# Interface edits in a minibinder against an RCK domain protein

The target was an RCK N-terminal domain-containing protein from Eubacteriales.

Target sequence: MPHNIRVAVIGEDEYVPRLVRAILDRQIIPAGNMFLSEQDKAAVEAAAGRGVQLCESSAAAVVNSEIVLVCASRREMGTELAPISQCTRGRTLVTICDSGAVDIAFVKERVVFGTEIIAATIHRGEDGGLYATYAIDDGVRLFLHQPCRDMVDALCR

Starting binder: MEEEFLRFYSRMKKAGSPFTEEIEELFAKLERLLERGEEEKYRRRARREYESFREYARYYGIEV

A model of the two together, with the target as the first chain:
Amino acid sequence: MPHNIRVAVIGEDEYVPRLVRAILDRQIIPAGNMFLSEQDKAAVEAAAGRGVQLCESSAAAVVNSEIVLVCASRREMGTELAPISQCTRGRTLVTICDSGAVDIAFVKERVVFGTEIIAATIHRGEDGGLYATYAIDDGVRLFLHQPCRDMVDALCR
Amino acid sequence: MEEEFLRFYSRMKKAGSPFTEEIEELFAKLERLLERGEEEKYRRRARREYESFREYARYYGIEV
């Protein structure tokens, strides 16, 4: 293994299958380093046959990972965070949402202290293409910045 | 540990790393912790970043 970055993908948002496929197709991480909850049917289907790790729950996926990608609408982000909120300490949590209302403060109020937070906002450009902007909390370890951006940017391509 | 991190930083800067600005910003944050007398927070952050470097540098093609 050239590197050991493990990633959980959480959520049932419409972007999730696209995110999973983009990360795997671009080989941003080895497929065996991706962790999914078996309960997240769309994510599991998108990764079928690719060699990802299936876990019994979202919390189980999170505790195996350094990077946690959570896709949800503004309305559902709190609901998606709740089951994992107590197991994100020391991990980099990336929220992926089409609303800037899900910002660092929003996430900090909903997860355990010591969670490293990146709030990614997905925008639709004039051409209909997607692009992301990022709010990165002070505590996020430097060497996890680029892997996180690479994966979210891959969703937008 | 801090010395190894500083050597790593110097090597990445010479190699034209795309995250040199982030590293400089991190050093500024660490310096601010020392200026405020928060040595334990400084040591914890430096250790976390050094350990992260050792674990994940290969993502960037850097051998440690």

All structures and binding outcomes described here were predicted by computation rather than measured.

## Binder helices 2 and 3

The first candidate made Ile23Phe, Tyr56Phe and Arg58Ser in the starting binder, the initial template. Ile23 had touched target Leu142, Tyr56 target Ile5, Glu66 and Leu144, and Arg58 target His3. For binding, the combination was predicted to be highly detrimental. No reliable placement emerged to show which edit mattered.

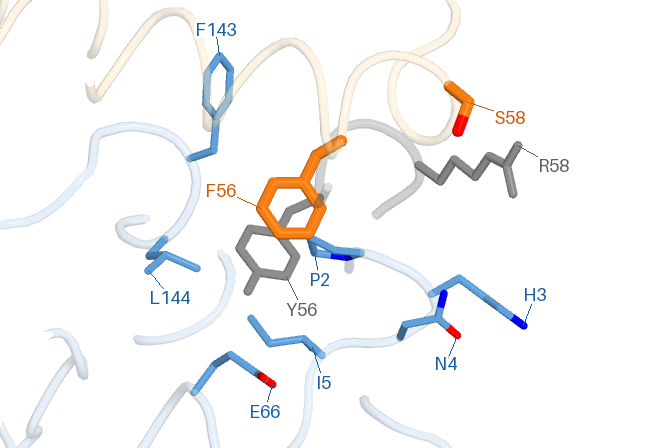
Tyr56Phe and Arg58Ser near target His3, Ile5 and Glu66, with old side chains gray, new ones orange and target residues blue. Each close-up shows one of several predicted models, with close polar atoms joined by dashes; only those that persist from model to model count as bonds in the text.

The next candidate paired Ile23Phe, beside target Leu142, with Leu26Val, at a position lacking steady contact. On this prediction, the pair would make binding much weaker. The complex was uncertain, leaving the cause open.

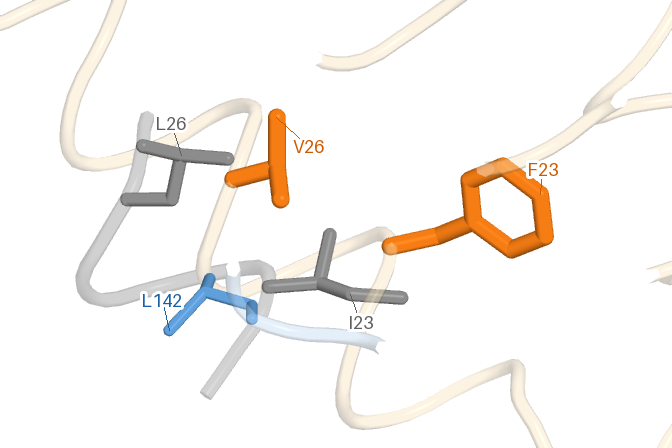
Leu26Val and Ile23Phe near target Leu142.

Glu21Pro, Glu55Leu and Tyr59Phe followed. Glu21 had no regular partner, Glu55 hydrogen-bonded to target Asn4, and Tyr59 lay against target His3, Ile5, Ile28 and Pro147 while hydrogen-bonding to Asp150. Modelling suggested far poorer binding, with no dependable arrangement. Losing the tyrosine hydroxyl or straining helix 2 with proline could have been responsible.

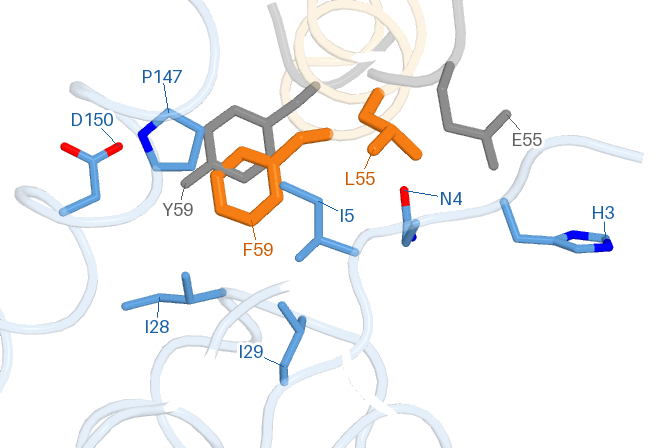
Tyr59Phe and Glu55Leu near target Asn4, Ile5 and Asp150.

Met12Leu, replacing a residue touching target Phe143, was combined with Ile23Phe beside target Leu142 and Tyr56Phe beside target Ile5, Glu66 and Leu144. Following these edits, the binder was predicted to bind more strongly, and it became the template. Leu12 made no steady contact, Phe23 reached both target Leu142 and Phe143, and Phe56 kept its predecessor's neighbours. Better coverage of that hydrophobic pair may have helped, although both phenylalanines had also been in the first candidate.

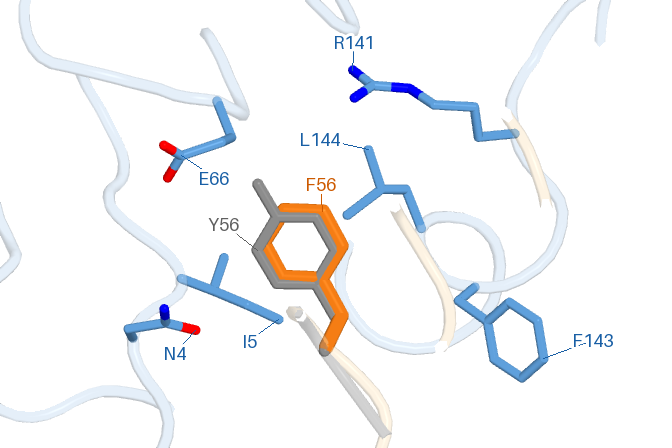
Tyr56Phe near target Ile5, Glu66 and Leu144.

## Polar contacts around the hydrophobic patch

Leu26Val, Arg58Ser and Tyr59Phe came next. In this template, Leu26 touched target Leu142, Arg58 touched target Met1 and His3, and Tyr59 retained its bond to target Asp150. With these edits, the complex was expected to form far less readily. Its geometry was unresolved, but phenylalanine could not have supplied that hydrogen bond.

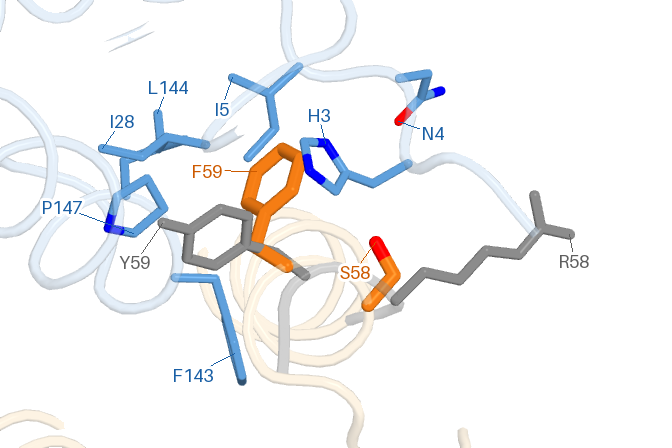
Tyr59Phe and Arg58Ser, overlaid on the template's pose, near target His3, Ile28 and Pro147.

Arg48Tyr replaced a residue that formed a salt bridge with target Glu116, bonded to the Gly139 backbone and lay against Arg141. Its companion, Tyr60Val, removed a ring touching target Phe143 and Gln146 and bonded to the Phe143 backbone. The computed effect on binding was severely detrimental. No trustworthy complex resulted; the loss of those polar links plausibly contributed.

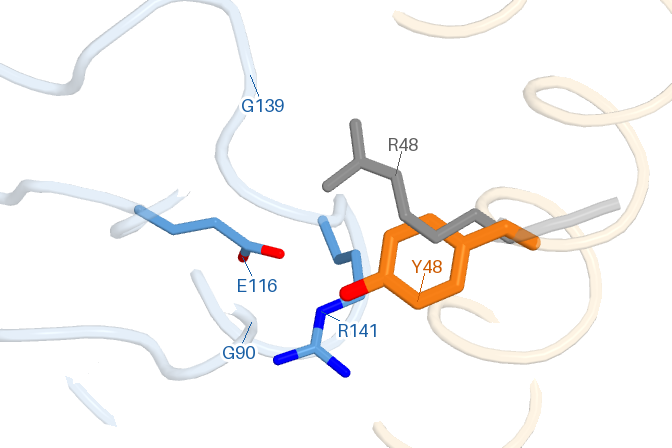
Arg48Tyr, overlaid on the template's pose, near target Glu116, Gly139 and Arg141.

Glu22Trp and Glu55Ile replaced two acids: Glu22 touched target Leu142 and paired with Arg149, while Glu55 sat near like-charged target Glu66. On this prediction, binding would be much weaker. Trp22 met target Phe143 and Gln146, and Ile55 met target Ile5. Other helix 2 contacts shifted and binder Arg48 lost its backbone bond, suggesting that the bulky indole displaced the binder.

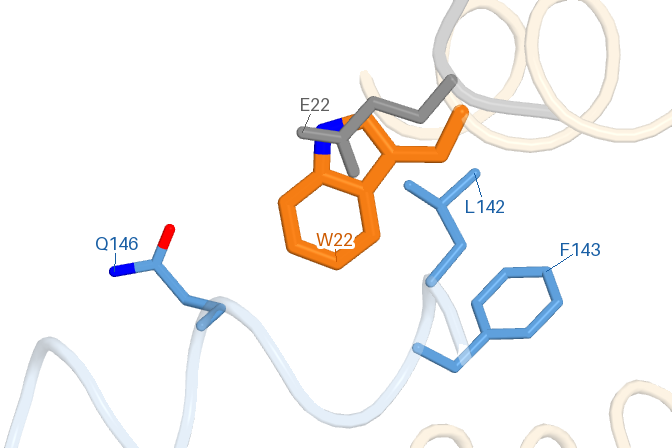
Glu22Trp near target Leu142, Phe143 and Gln146, with the template overlaid on the new pose.

Arg48Pro and Tyr60Trp revisited the partners of target Glu116 and Phe143, respectively. The calculation suggested far poorer binding and gave no credible placement. Proline removed the positive charge and probably distorted helix 3, obscuring any effect of tryptophan.

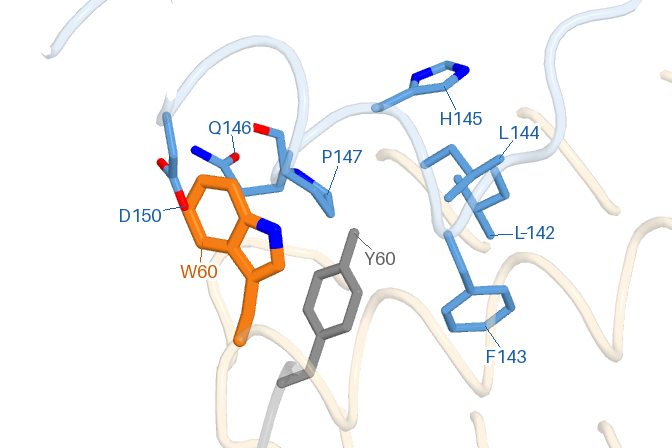
Tyr60Trp, overlaid on the template's pose, near target Phe143, Gln146 and Pro147.

Glu22Leu and Phe23Ile altered two neighbours of target Leu142, while Arg45Thr replaced a hydrogen-bond donor to the target Asp138 backbone. Following these edits, the binder was predicted to bind much more weakly, in no settled position. Shorter side chains at 23 and 45 may have fallen short of their partners.

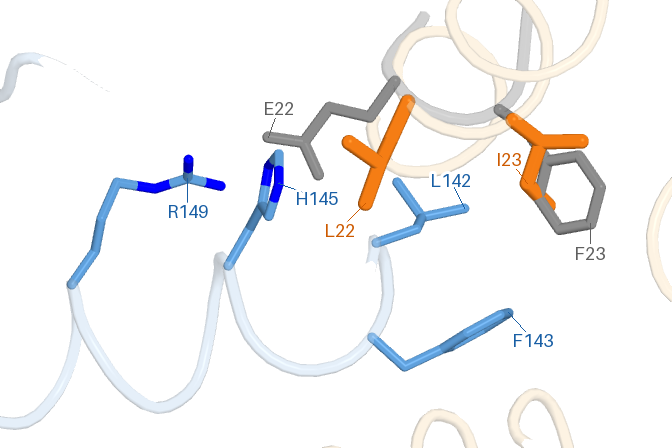
Glu22Leu and Phe23Ile, overlaid on the template's pose, near target Leu142, Phe143 and Arg149.

Glu22Met, Arg48Tyr and Tyr59Ala changed the partners of target Arg149, Glu116 and Asp150, respectively. The complex was expected to form much less readily and could not be modelled reliably. Alanine would have left the tyrosine's hydrophobic site largely empty, probably compounding the polar losses.

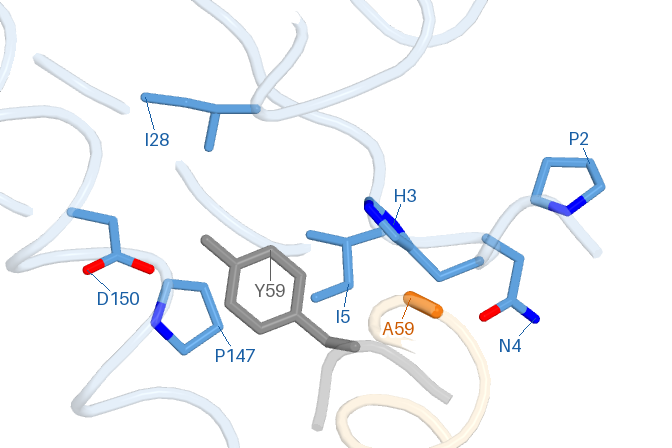
Tyr59Ala, overlaid on the template's pose, near target Ile5, Ile28, Pro147 and Asp150.

Arg45Leu, Glu49Gly and Phe53Leu ran along helix 3. Arg45 and Glu49 had bonded to the target backbone at Asp138 and Leu142, and Phe53 had rested against target Phe143. For binding, the set was predicted to be strongly detrimental. No clear arrangement emerged, but the new side chains could not form those bonds, and glycine may have loosened the helix.

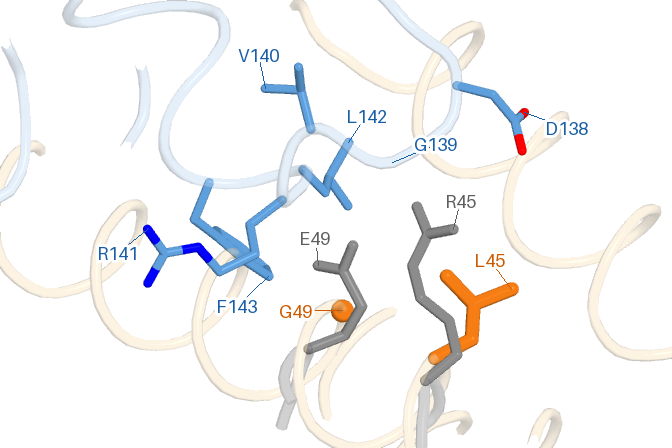
Glu49Gly and Arg45Leu, overlaid on the template's pose, near target Asp138, Arg141 and Leu142.

## The surfaces around target Glu66 and Phe143

Arg45Phe, Glu55Lys and Arg58Ser changed residues beside target Asp138, Glu66 and His3, respectively. On this prediction, they would make binding weaker. Lys55 formed a salt bridge with target Glu66 but approached positively charged Arg6, while Phe45 and Ser58 only grazed the target. The new charge pair apparently did not offset the lost contacts.

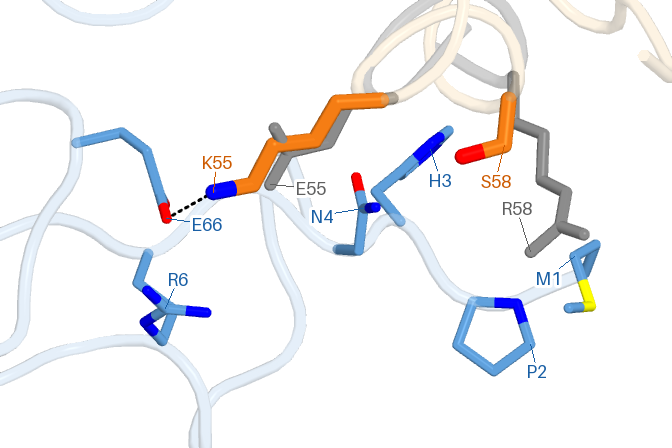
Glu55Lys and Arg58Ser near target His3, Arg6 and Glu66.

Glu21Gly, at a position without steady contact, accompanied Phe56Tyr, beside target Ile5, Glu66 and Leu144. Modelling suggested poorer binding. Both positions' contacts were unchanged and offered no explanation; a partly buried hydroxyl or a more flexible helix might have carried a cost.

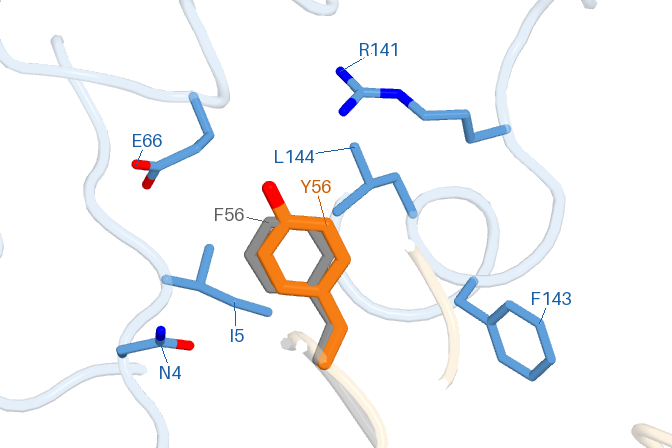
Phe56Tyr near target Ile5, Glu66 and Leu144.

Phe56Tyr was tried again at that site with Glu39Leu, whose original residue had no consistent target partner. Following these edits, the binder was predicted to bind far more weakly, with its placement in doubt. The repeated loss hinted that phenylalanine suited position 56 better, though neither candidate isolated it.

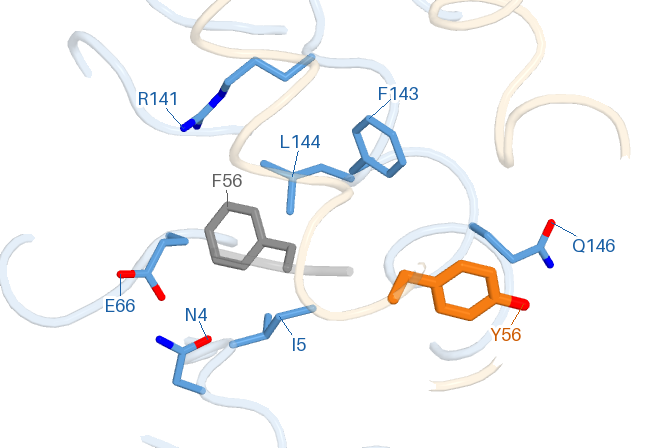
Phe56Tyr, overlaid on the template's pose, near target Ile5, Glu66 and Phe143.

Phe19Ile replaced a ring touching target Leu142 and Phe143, and Arg45Lys changed the donor to the target Asp138 backbone. The complex was expected to form far less readily, and its structure was uncertain. Preserving hydrophobicity and charge was apparently insufficient, suggesting that shape mattered at one or both positions.

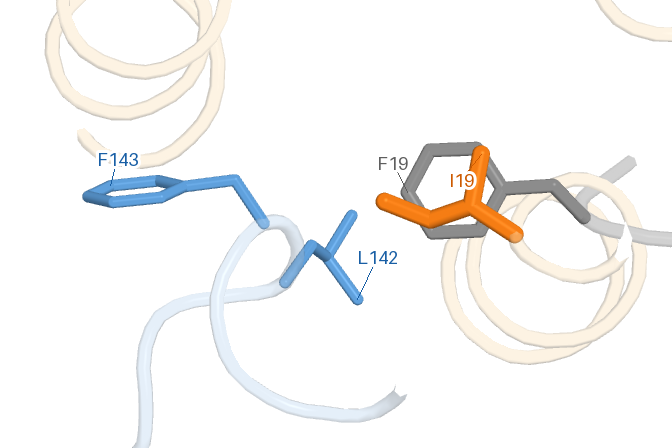
Phe19Ile near target Leu142 and Phe143.

Phe23Leu, Arg48Gln and Phe56Trp altered contacts with target Phe143, Glu116 and Ile5, respectively. Their computed effect on binding was highly detrimental. With no dependable structure, the lost salt bridge and crowding by tryptophan both remained possible causes.

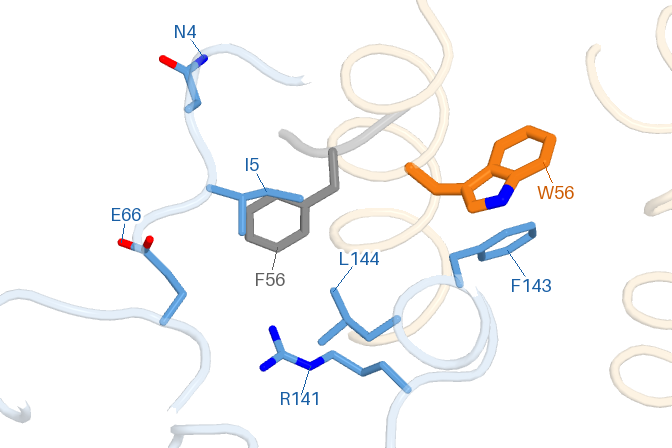
Phe56Trp near target Ile5, Glu66 and Leu144.

Glu22Val, Lys41Ala and Glu55Leu were then combined. Glu22 had engaged target Leu142 and Arg149, Lys41 had no steady partner, and Glu55 lay near target Glu66. On this prediction, binding would be stronger, and the candidate became the template. Val22 touched target Leu142 and Phe143, Leu55 met target His3, Ile5 and Glu66, and Ala41 stayed out of contact. Exchanging charge repulsion for compact hydrophobic contacts probably helped, though no edit was isolated and Glu55Leu had earlier appeared in an unfavorable combination.

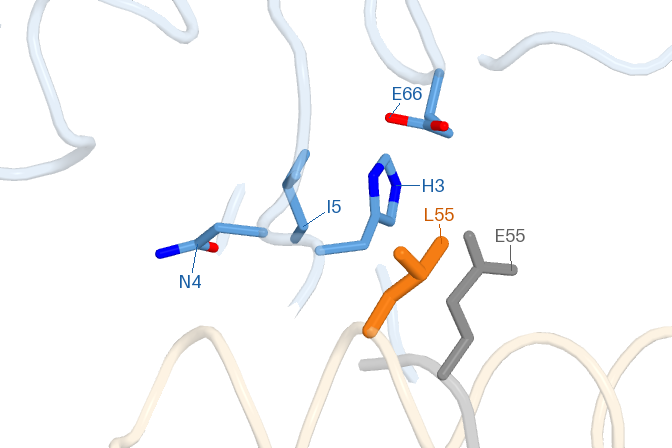
Glu55Leu near target His3, Ile5 and Glu66.

## The edges of the helix 3 contact

In the new template, Arg45Leu replaced a residue bonded to the target backbone at Asp138 and Val140, and Tyr60Asn one that only brushed target Gln146, Pro147 and Asp150. The calculation suggested much poorer binding. Asn60 hydrogen-bonded to target Gln146, but Leu45 made no steady contact, so the lost backbone bonds may have outweighed the gain.

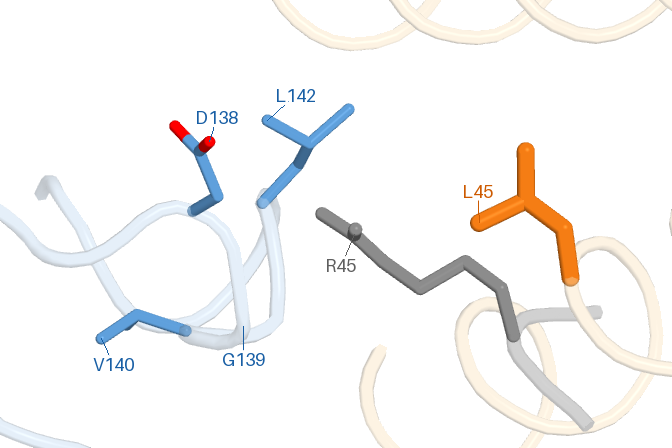
Arg45Leu near target Asp138, Gly139 and Val140.

Arg54Tyr, at a position with no regular partner, was paired with Arg58Ser, where arginine touched target His3 and Asn4. Following these edits, the binder was predicted to bind more strongly, and both were kept. Ser58 hydrogen-bonded to target Asn4, Tyr54 skimmed target Pro2, and binder Ser52 regained contact with target Arg141. A small polar residue may have suited this loop in this context, although every earlier candidate carrying Arg58Ser had lost ground.

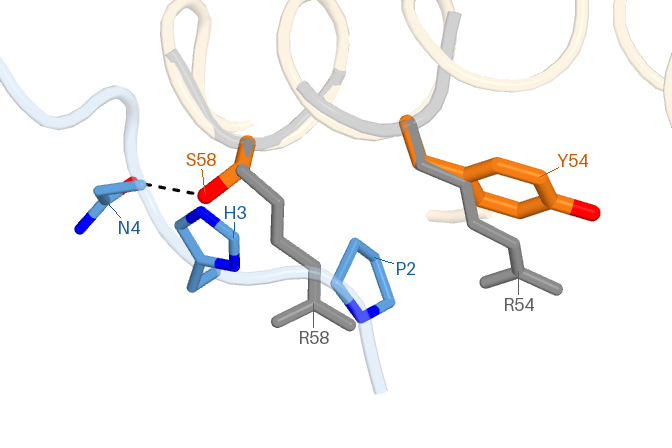
Arg58Ser and Arg54Tyr near target Pro2, His3 and Asn4.

## The whole interface

This candidate was the best overall, with far better predicted binding than the start. It carried Met12Leu, Glu22Val, Ile23Phe, Lys41Ala, Arg54Tyr, Glu55Leu, Tyr56Phe and Arg58Ser.

Final binder: MEEEFLRFYSRLKKAGSPFTEVFEELFAKLERLLERGEEEAYRRRARREYESFYLFASYYGIEV

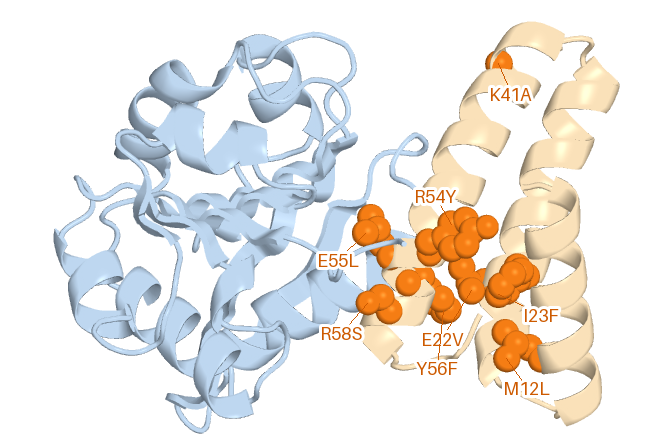
The final complex, with the target pale blue, the binder pale orange and side chains changed from the start as orange spheres.

The predictions favored a hydrophobic cradle for target Leu142 and Phe143, built from binder Phe5, Val22, Phe23, Leu26, Phe53 and Phe56. Around it, they favored binder Arg45 and Glu49 bonding to the target backbone, and Lys29 and Arg48 pairing with target Asp138 and Glu116. Near target Ile5, they preferred leucine at binder position 55 and tyrosine at 59, whose hydroxyl reached target Asp150.

They disfavored candidates that replaced binder Arg45, Arg48, Tyr59 or Tyr60, enlarged Phe56, placed tryptophan at 22, or put proline or glycine into the helices. Because edits always came in groups, each single-position preference remained an inference.